# Mutational analysis of a nanobody against an NYN domain-containing protein

Target, an NYN domain-containing protein: MGGNGRPGWRWLDLRALATSIVAARPEWRDSHVARVVYCTTPIDGASNPSGAADQEIYLRALRAAKAVDEITKGRYITKIVKAPLAVRGPKGQAILAAPTWPVMVQDPAGQPVPDARFLVSVAQREEKGSDVNVASHLLLDLLHQRITAAVVISNDSDLAFPVAQARELIPVGMVNPSKNYTAGALRGSPHAGVGRHWWRSLRDTDLTAAQLPVQIGAITRPPGW

Starting nanobody, numbered sequentially: QVQLQESGGGLVQPGGSLRLSCAASGFTSSIIQMRWYRQAPGEEREFVAFIMTKDGLTNYADSVKGRFTISRDNGKNTLYLQMNSLKPEDTAVYFCVAIDFLFQKSWGQGTQVTVSS

Predicted complex (target, then binder):
Amino acid sequence: MGGNGRPGWRWLDLRALATSIVAARPEWRDSHVARVVYCTTPIDGASNPSGAADQEIYLRALRAAKAVDEITKGRYITKIVKAPLAVRGPKGQAILAAPTWPVMVQDPAGQPVPDARFLVSVAQREEKGSDVNVASHLLLDLLHQRITAAVVISNDSDLAFPVAQARELIPVGMVNPSKNYTAGALRGSPHAGVGRHWWRSLRDTDLTAAQLPVQIGAITRPPGW
Amino acid sequence: QVQLQESGGGLVQPGGSLRLSCAASGFTSSIIQMRWYRQAPGEEREFVAFIMTKDGLTNYADSVKGRFTISRDNGKNTLYLQMNSLKPEDTAVYFCVAIDFLFQKSWGQGTQVTVSS
């Protein structure tokens, strides 16, 4: 499940969202949402304590409202990677950066080294586990024969193979939560496997129509959500 | 290997009913889903319905919802398609399909259903 980080729309009722998406499909109008699974990654409390606290409030709200049947958490890792320094070429391609004025490279004899390249160490923060958790839940529910259709809210091309396998047995709807075009690897054919697959983007109206109540028992929506 | 044999096709008037059967033999314990497809002359095969073998969950094409019912017997070696309120548009060869846990498909040879005055 993709998260929406836009202020004022983060307090999302995931079951209401899934229900409205299914209800909007004429072919699926007699269907009901049997399971809602939210695959997310915990915010690091050490680096973002207010964000981590707000996320915990949201996850508790989801459970309290019964807006989700399962929450499965991934993790972030931070690592130092070494990569060649590059610039963006005219067609968006990566071109290795070369020495140019005012930063030049010389050999020990003082001669220019115009084909020198730079290797830089960068901190890279990488999310781990969300895609695997989405794929695992999809395929486990399918192979345990708990579902006859699925909606996957993601634009992650790494899901292409699991989604293609699910399409062999059940119709699958893909919902793109991002501003980007649907990943080409996720499109496939509406007639692949069992057929009747579909694609759409997530709209602002989908989000505004599917908000949790501001107050759920003792739980209150965080400021700015 | 799974072998499939359809039966129960025939000629019926509009508004009538037929019940198709599909007997499965061989390695039937490997089957996770069974399906009906149909193919009218000059057209591509069309999905009709499927049933999951564990809990009997079903799914239907919109064109047949409310008129057709897919089911399996208690022995789970026979697939059925009860077809009610038949229309001329339902005229086709109907195929039974079994899908195993490796997603391998086994097809029957088909049975003709003709809906005509």

All structures and outcomes reflect a computational view of the interface, not laboratory measurement.

## Round 1: R35Y + K54L

Binder Arg35 hydrogen-bonds to the target's Glu168 backbone and contacts Val194, while binder Lys54 engages target Gln145. R35Y + K54L versus the starting design: predicted to be far weaker. No reliable pose emerges, possibly because tyrosine cannot reproduce arginine's hydrogen bond.

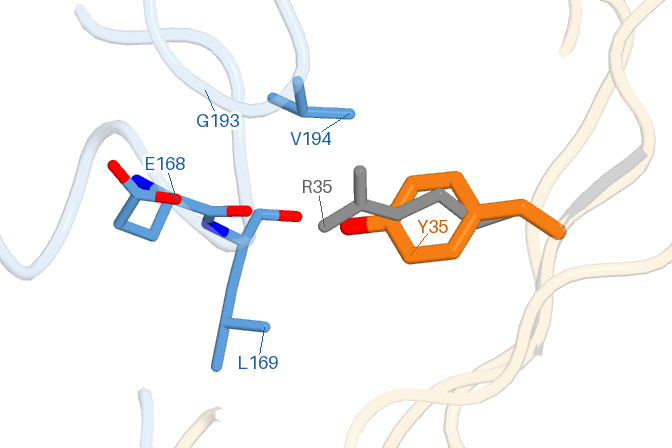
R35Y overlaid on the earlier pose (old side chain gray, new orange), with target Glu168, Leu169 and Val194 in blue. The close-ups each come from a single predicted structure, whose polar contacts are dashed; the text goes by what most predictions agree on, which may be fewer bonds.

## Round 2: T53V + I99V

The backbone of binder Thr53 bonds to target Gln145, and binder Ile99 rests against target Leu169. Bearing both substitutions, the binder is predicted to bind more strongly and becomes the working design. The valines preserve both interactions, while binder Ile32 and Phe47 lose packing against target Leu169 and Val194, respectively. These contacts do not explain the gain.

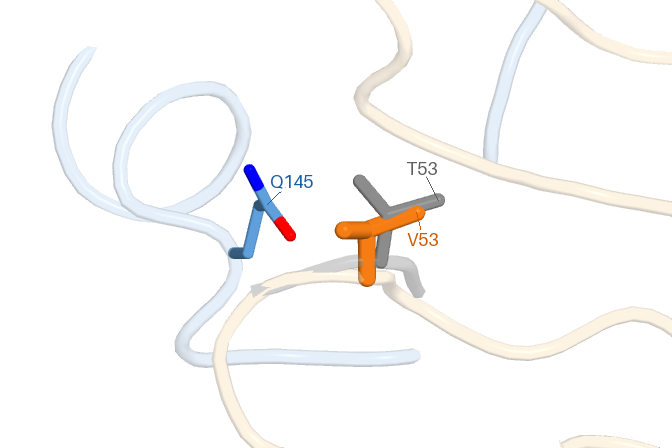
T53V beside target Gln145.

## Round 3: I32Y + F103R

Binder Ile32 grazes target Leu143, Gln145 and Leu169; Phe103, in CDR3, covers target Leu143, Gln165 and Leu169. After these mutations, the binder is expected to hold on far more loosely than the working design. Its placement is uncertain, but a charged arginine plausibly suits the leucine patch poorly.

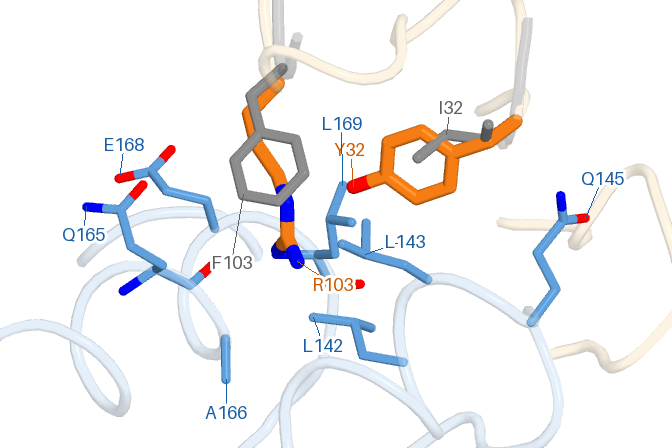
I32Y + F103R overlaid on the earlier pose, near target Leu143, Gln165 and Leu169.

## Round 4: R35H + T58Q

Binder Arg35 reaches target Glu168 and Val194, whereas binder Thr58 only brushes target Thr148. R35H + T58Q versus the working design: much weaker predicted binding. No dependable pose results; histidine may be too short to reach the target backbone.

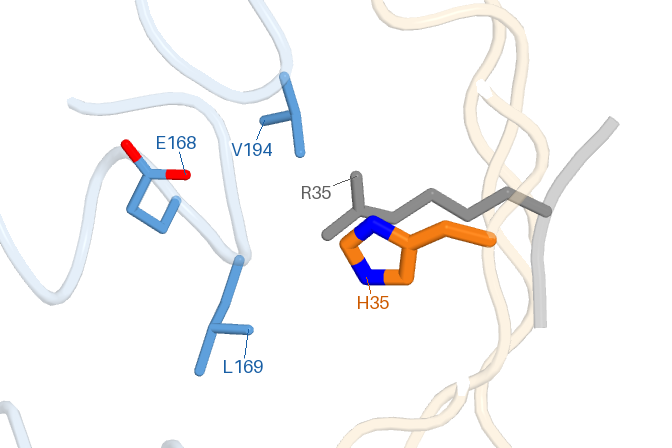
R35H with target Glu168, Leu169 and Val194.

## Round 5: I32Q + R35N + K54N

Binder Ile32 makes only glancing contact, while Arg35 and Lys54 bond to target Glu168 and Gln145, respectively. With these substitutions, the binder is modelled as binding far less strongly. It cannot be placed reliably, and losing arginine's reach is again a possible cause.

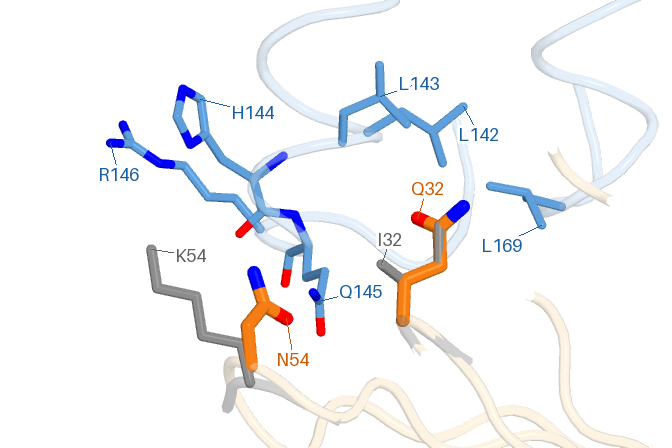
I32Q + K54N overlaid on the earlier pose, near target Leu143, Gln145 and Leu169.

## Round 6: I32V + V53N + T58M

Binder Ile32 and Thr58 skim the target, and the binder's Val53 backbone bonds to target Gln145. After these mutations, the predicted hold is looser than the working design's. Binder Asn53 keeps the bond, Met58 stays peripheral, and Val32 packs against target Leu169. Binder Phe47 and Phe50 also gain contact with target Val194, leaving the decline unexplained.

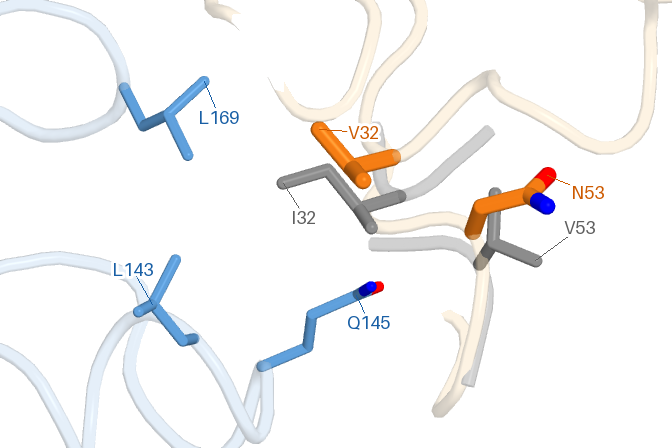
I32V + V53N with target Leu143, Gln145 and Leu169.

## Round 7: M34E + F101L

Neither Met34 in CDR1 nor Phe101 in CDR3 touches the target consistently. M34E + F101L versus the working design: stronger in prediction, so both are carried forward. Neither new residue makes steady contact, suggesting an indirect effect, perhaps on loop shape.

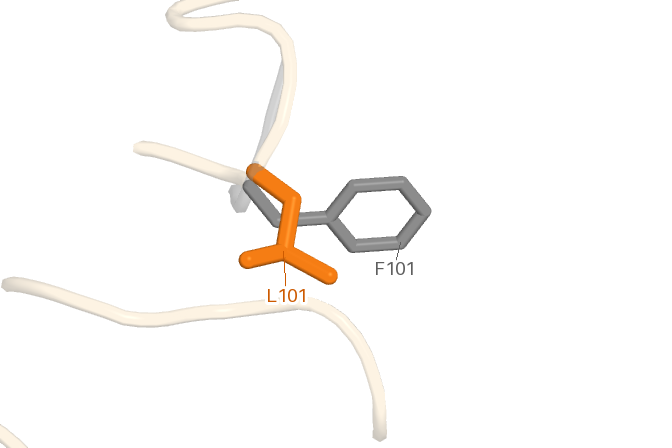
F101L, with no target residue near enough to draw.

## Round 8: Q33Y + F50Y

Binder Gln33 contacts target Leu169 and bonds to its backbone; binder Phe50 lies against target Thr148, Ile170 and Pro171. Bearing both tyrosines, the binder is predicted to bind much less strongly. No pose is trustworthy, but Q33Y may disrupt the hydrogen bond, and F50Y may bury a hydroxyl against a largely nonpolar surface.

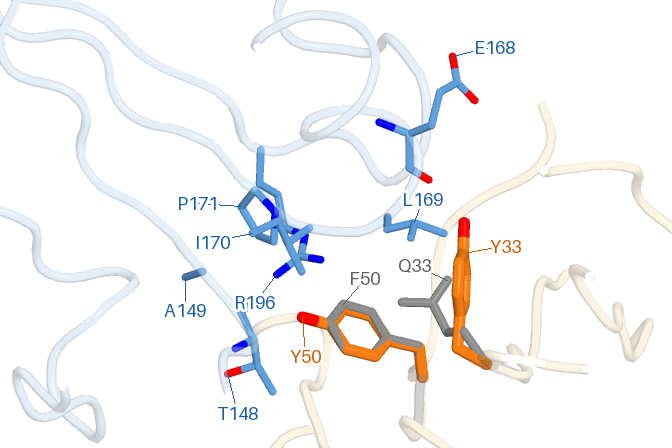
Q33Y + F50Y overlaid on the earlier pose, near target Thr148, Leu169, Ile170 and Pro171.

## Round 9: I32V + K54R + N59I

Binder Ile32 and Lys54 contact target Gln145, while binder Asn59 hydrogen-bonds to the target's Thr148 backbone and Arg196. After these mutations, the expected grip is far looser than the working design's. The pose is unresolved, though isoleucine's inability to form side-chain hydrogen bonds likely contributes.

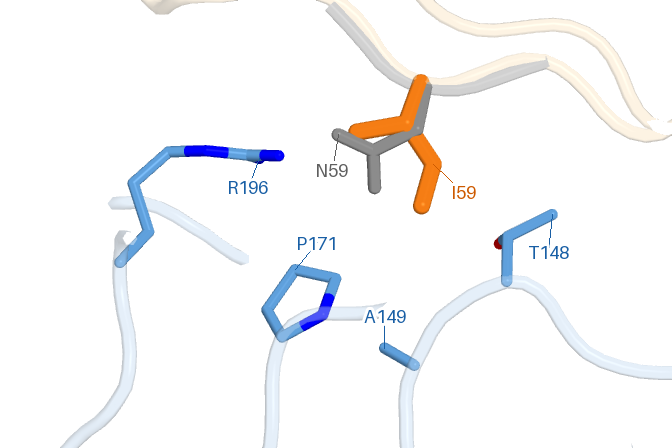
N59I overlaid on the earlier pose, near target Thr148 and Arg196.

## Round 10: V53T + L57G

Binder Val53 bonds through its backbone to target Gln145, and binder Leu57 leans on target Arg146 and Thr148. V53T + L57G versus the working design: computed to be weaker. The backbone bond survives, but binder Gly57 scarcely reaches target Thr148. Losing leucine's packing may outweigh new contacts from binder Ile32 and Asp55, although the return to threonine could also matter.

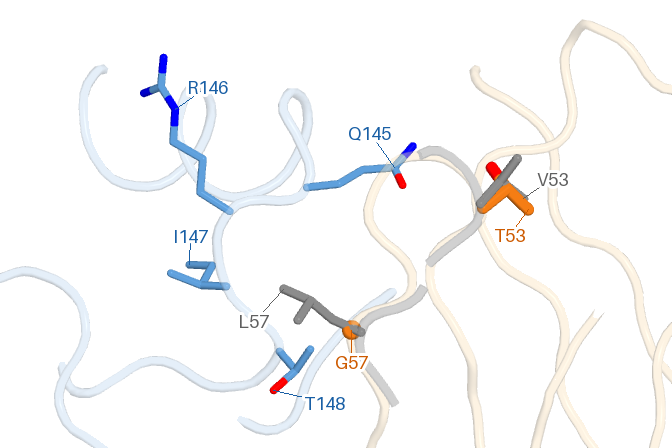
V53T + L57G with target Gln145, Arg146 and Thr148.

## Round 11: F50L + K54R + L57Y

In CDR2, Phe50 and Leu57 both contact target Thr148, and Lys54 meets target Gln145. Carrying these substitutions, the binder is expected to bind far less strongly. No convincing pose appears; shrinking one side chain and enlarging another may spoil the fit around target Thr148.

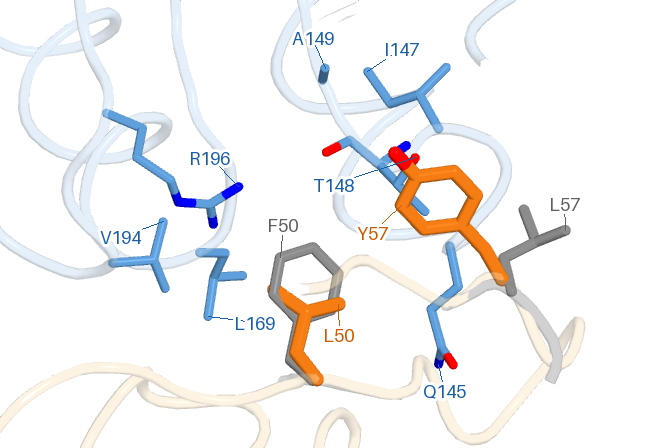
F50L + L57Y overlaid on the earlier pose, near target Gln145, Thr148 and Val194.

## Round 12: F50L + K54G

Binder Phe50 covers target Thr148, Ile170 and Pro171, while binder Lys54 lies along target Gln145. After F50L + K54G, the modelled hold is much looser than the working design's. Placement is unreliable, but leucine offers less surface than the ring, and glycine may loosen CDR2.

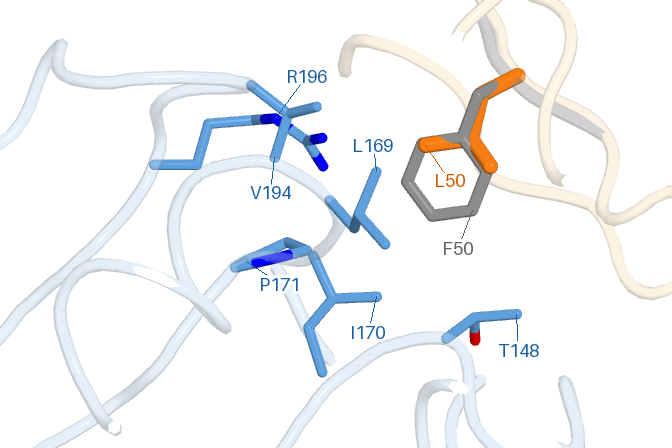
F50L overlaid on the earlier pose, near target Thr148, Ile170 and Pro171.

## Round 13: R35I + F50M + N59Y

Binder Arg35 and Asn59 bond to the target backbone, and binder Phe50 supplies aromatic packing. R35I + F50M + N59Y versus the working design: predicted to be far weaker. No clear pose is found, plausibly because polar anchoring and packing are disturbed together.

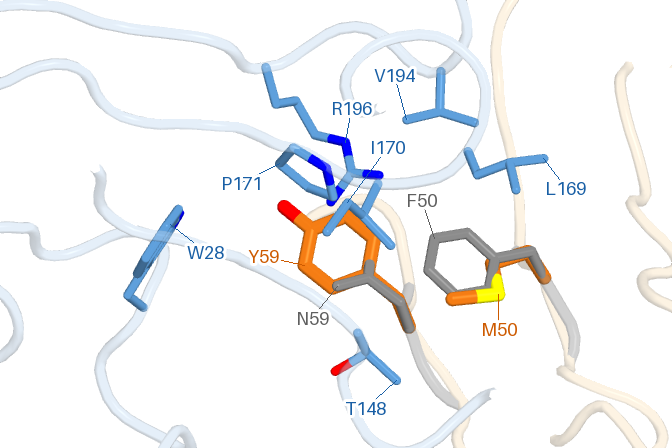
F50M + N59Y overlaid on the earlier pose, near target Thr148, Ile170 and Arg196.

## Round 14: T28V + D55Y + L101P

Binder Thr28, Asp55 and Leu101 lack steady target contacts. Bearing these substitutions, the binder is predicted to bind more strongly, and all are kept. Binder Tyr55 now packs against target Gln145, binder Pro101 grazes target Leu143, and binder Phe50 adds target Val194; Val28 in CDR1 remains unengaged. The added ring or a stiffer CDR3 may help, though neither is tested alone.

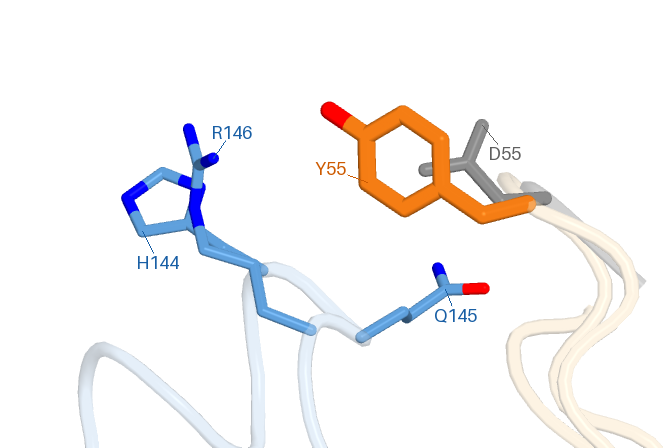
D55Y with target His144, Gln145 and Arg146.

## Final design and interface preferences

The best design carries T28V + M34E + T53V + D55Y + I99V + F101P. Its interface is confidently modelled, and its predicted binding is far stronger than the starting nanobody's.

Final sequence: QVQLQESGGGLVQPGGSLRLSCAASGFVSSIIQERWYRQAPGEEREFVAFIMVKYGLTNYADSVKGRFTISRDNGKNTLYLQMNSLKPEDTAVYFCVAVDPLFQKSWGQGTQVTVSS

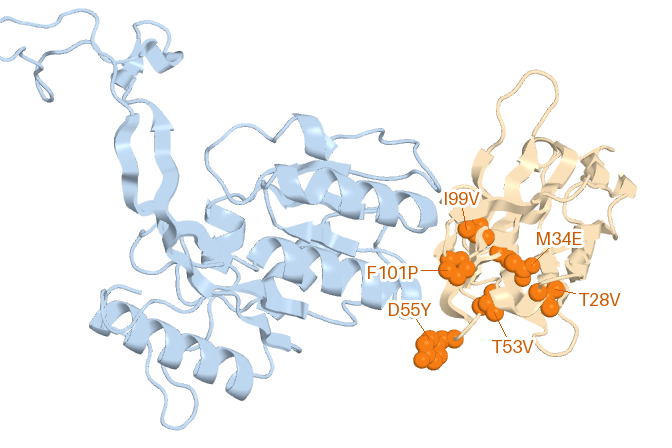
The final complex, with the target pale blue, the binder pale orange and side chains differing from the start as orange spheres.

Because every round combines mutations, preferences at single positions are inferred. The predictions favor hydrogen-bonding side chains that reach the target backbone: binder Gln33 to target Leu169, Arg35 to Glu168, and Asn59 to Thr148. They also favor nonpolar rings, with binder Phe50 over target Ile170 and Pro171, and binder Phe103 against the target's helical Leu143 and Leu169. Binder Lys105 forms a salt bridge with target Glu168 but is never varied.

Along the target loop from Gln145 to Thr148, the favored CDR2 offers backbone hydrogen bonds from Val53 and Lys54, with packing from Met52, Lys54, Tyr55 and Leu57. Predicted gains come from conservative swaps and from positions with no steady prior contact. The predictions discourage a charge at binder position 103, glycine at 57, and replacing binder Arg35, Phe50, Lys54 or Asn59, since every variant altering any of these four fares far worse.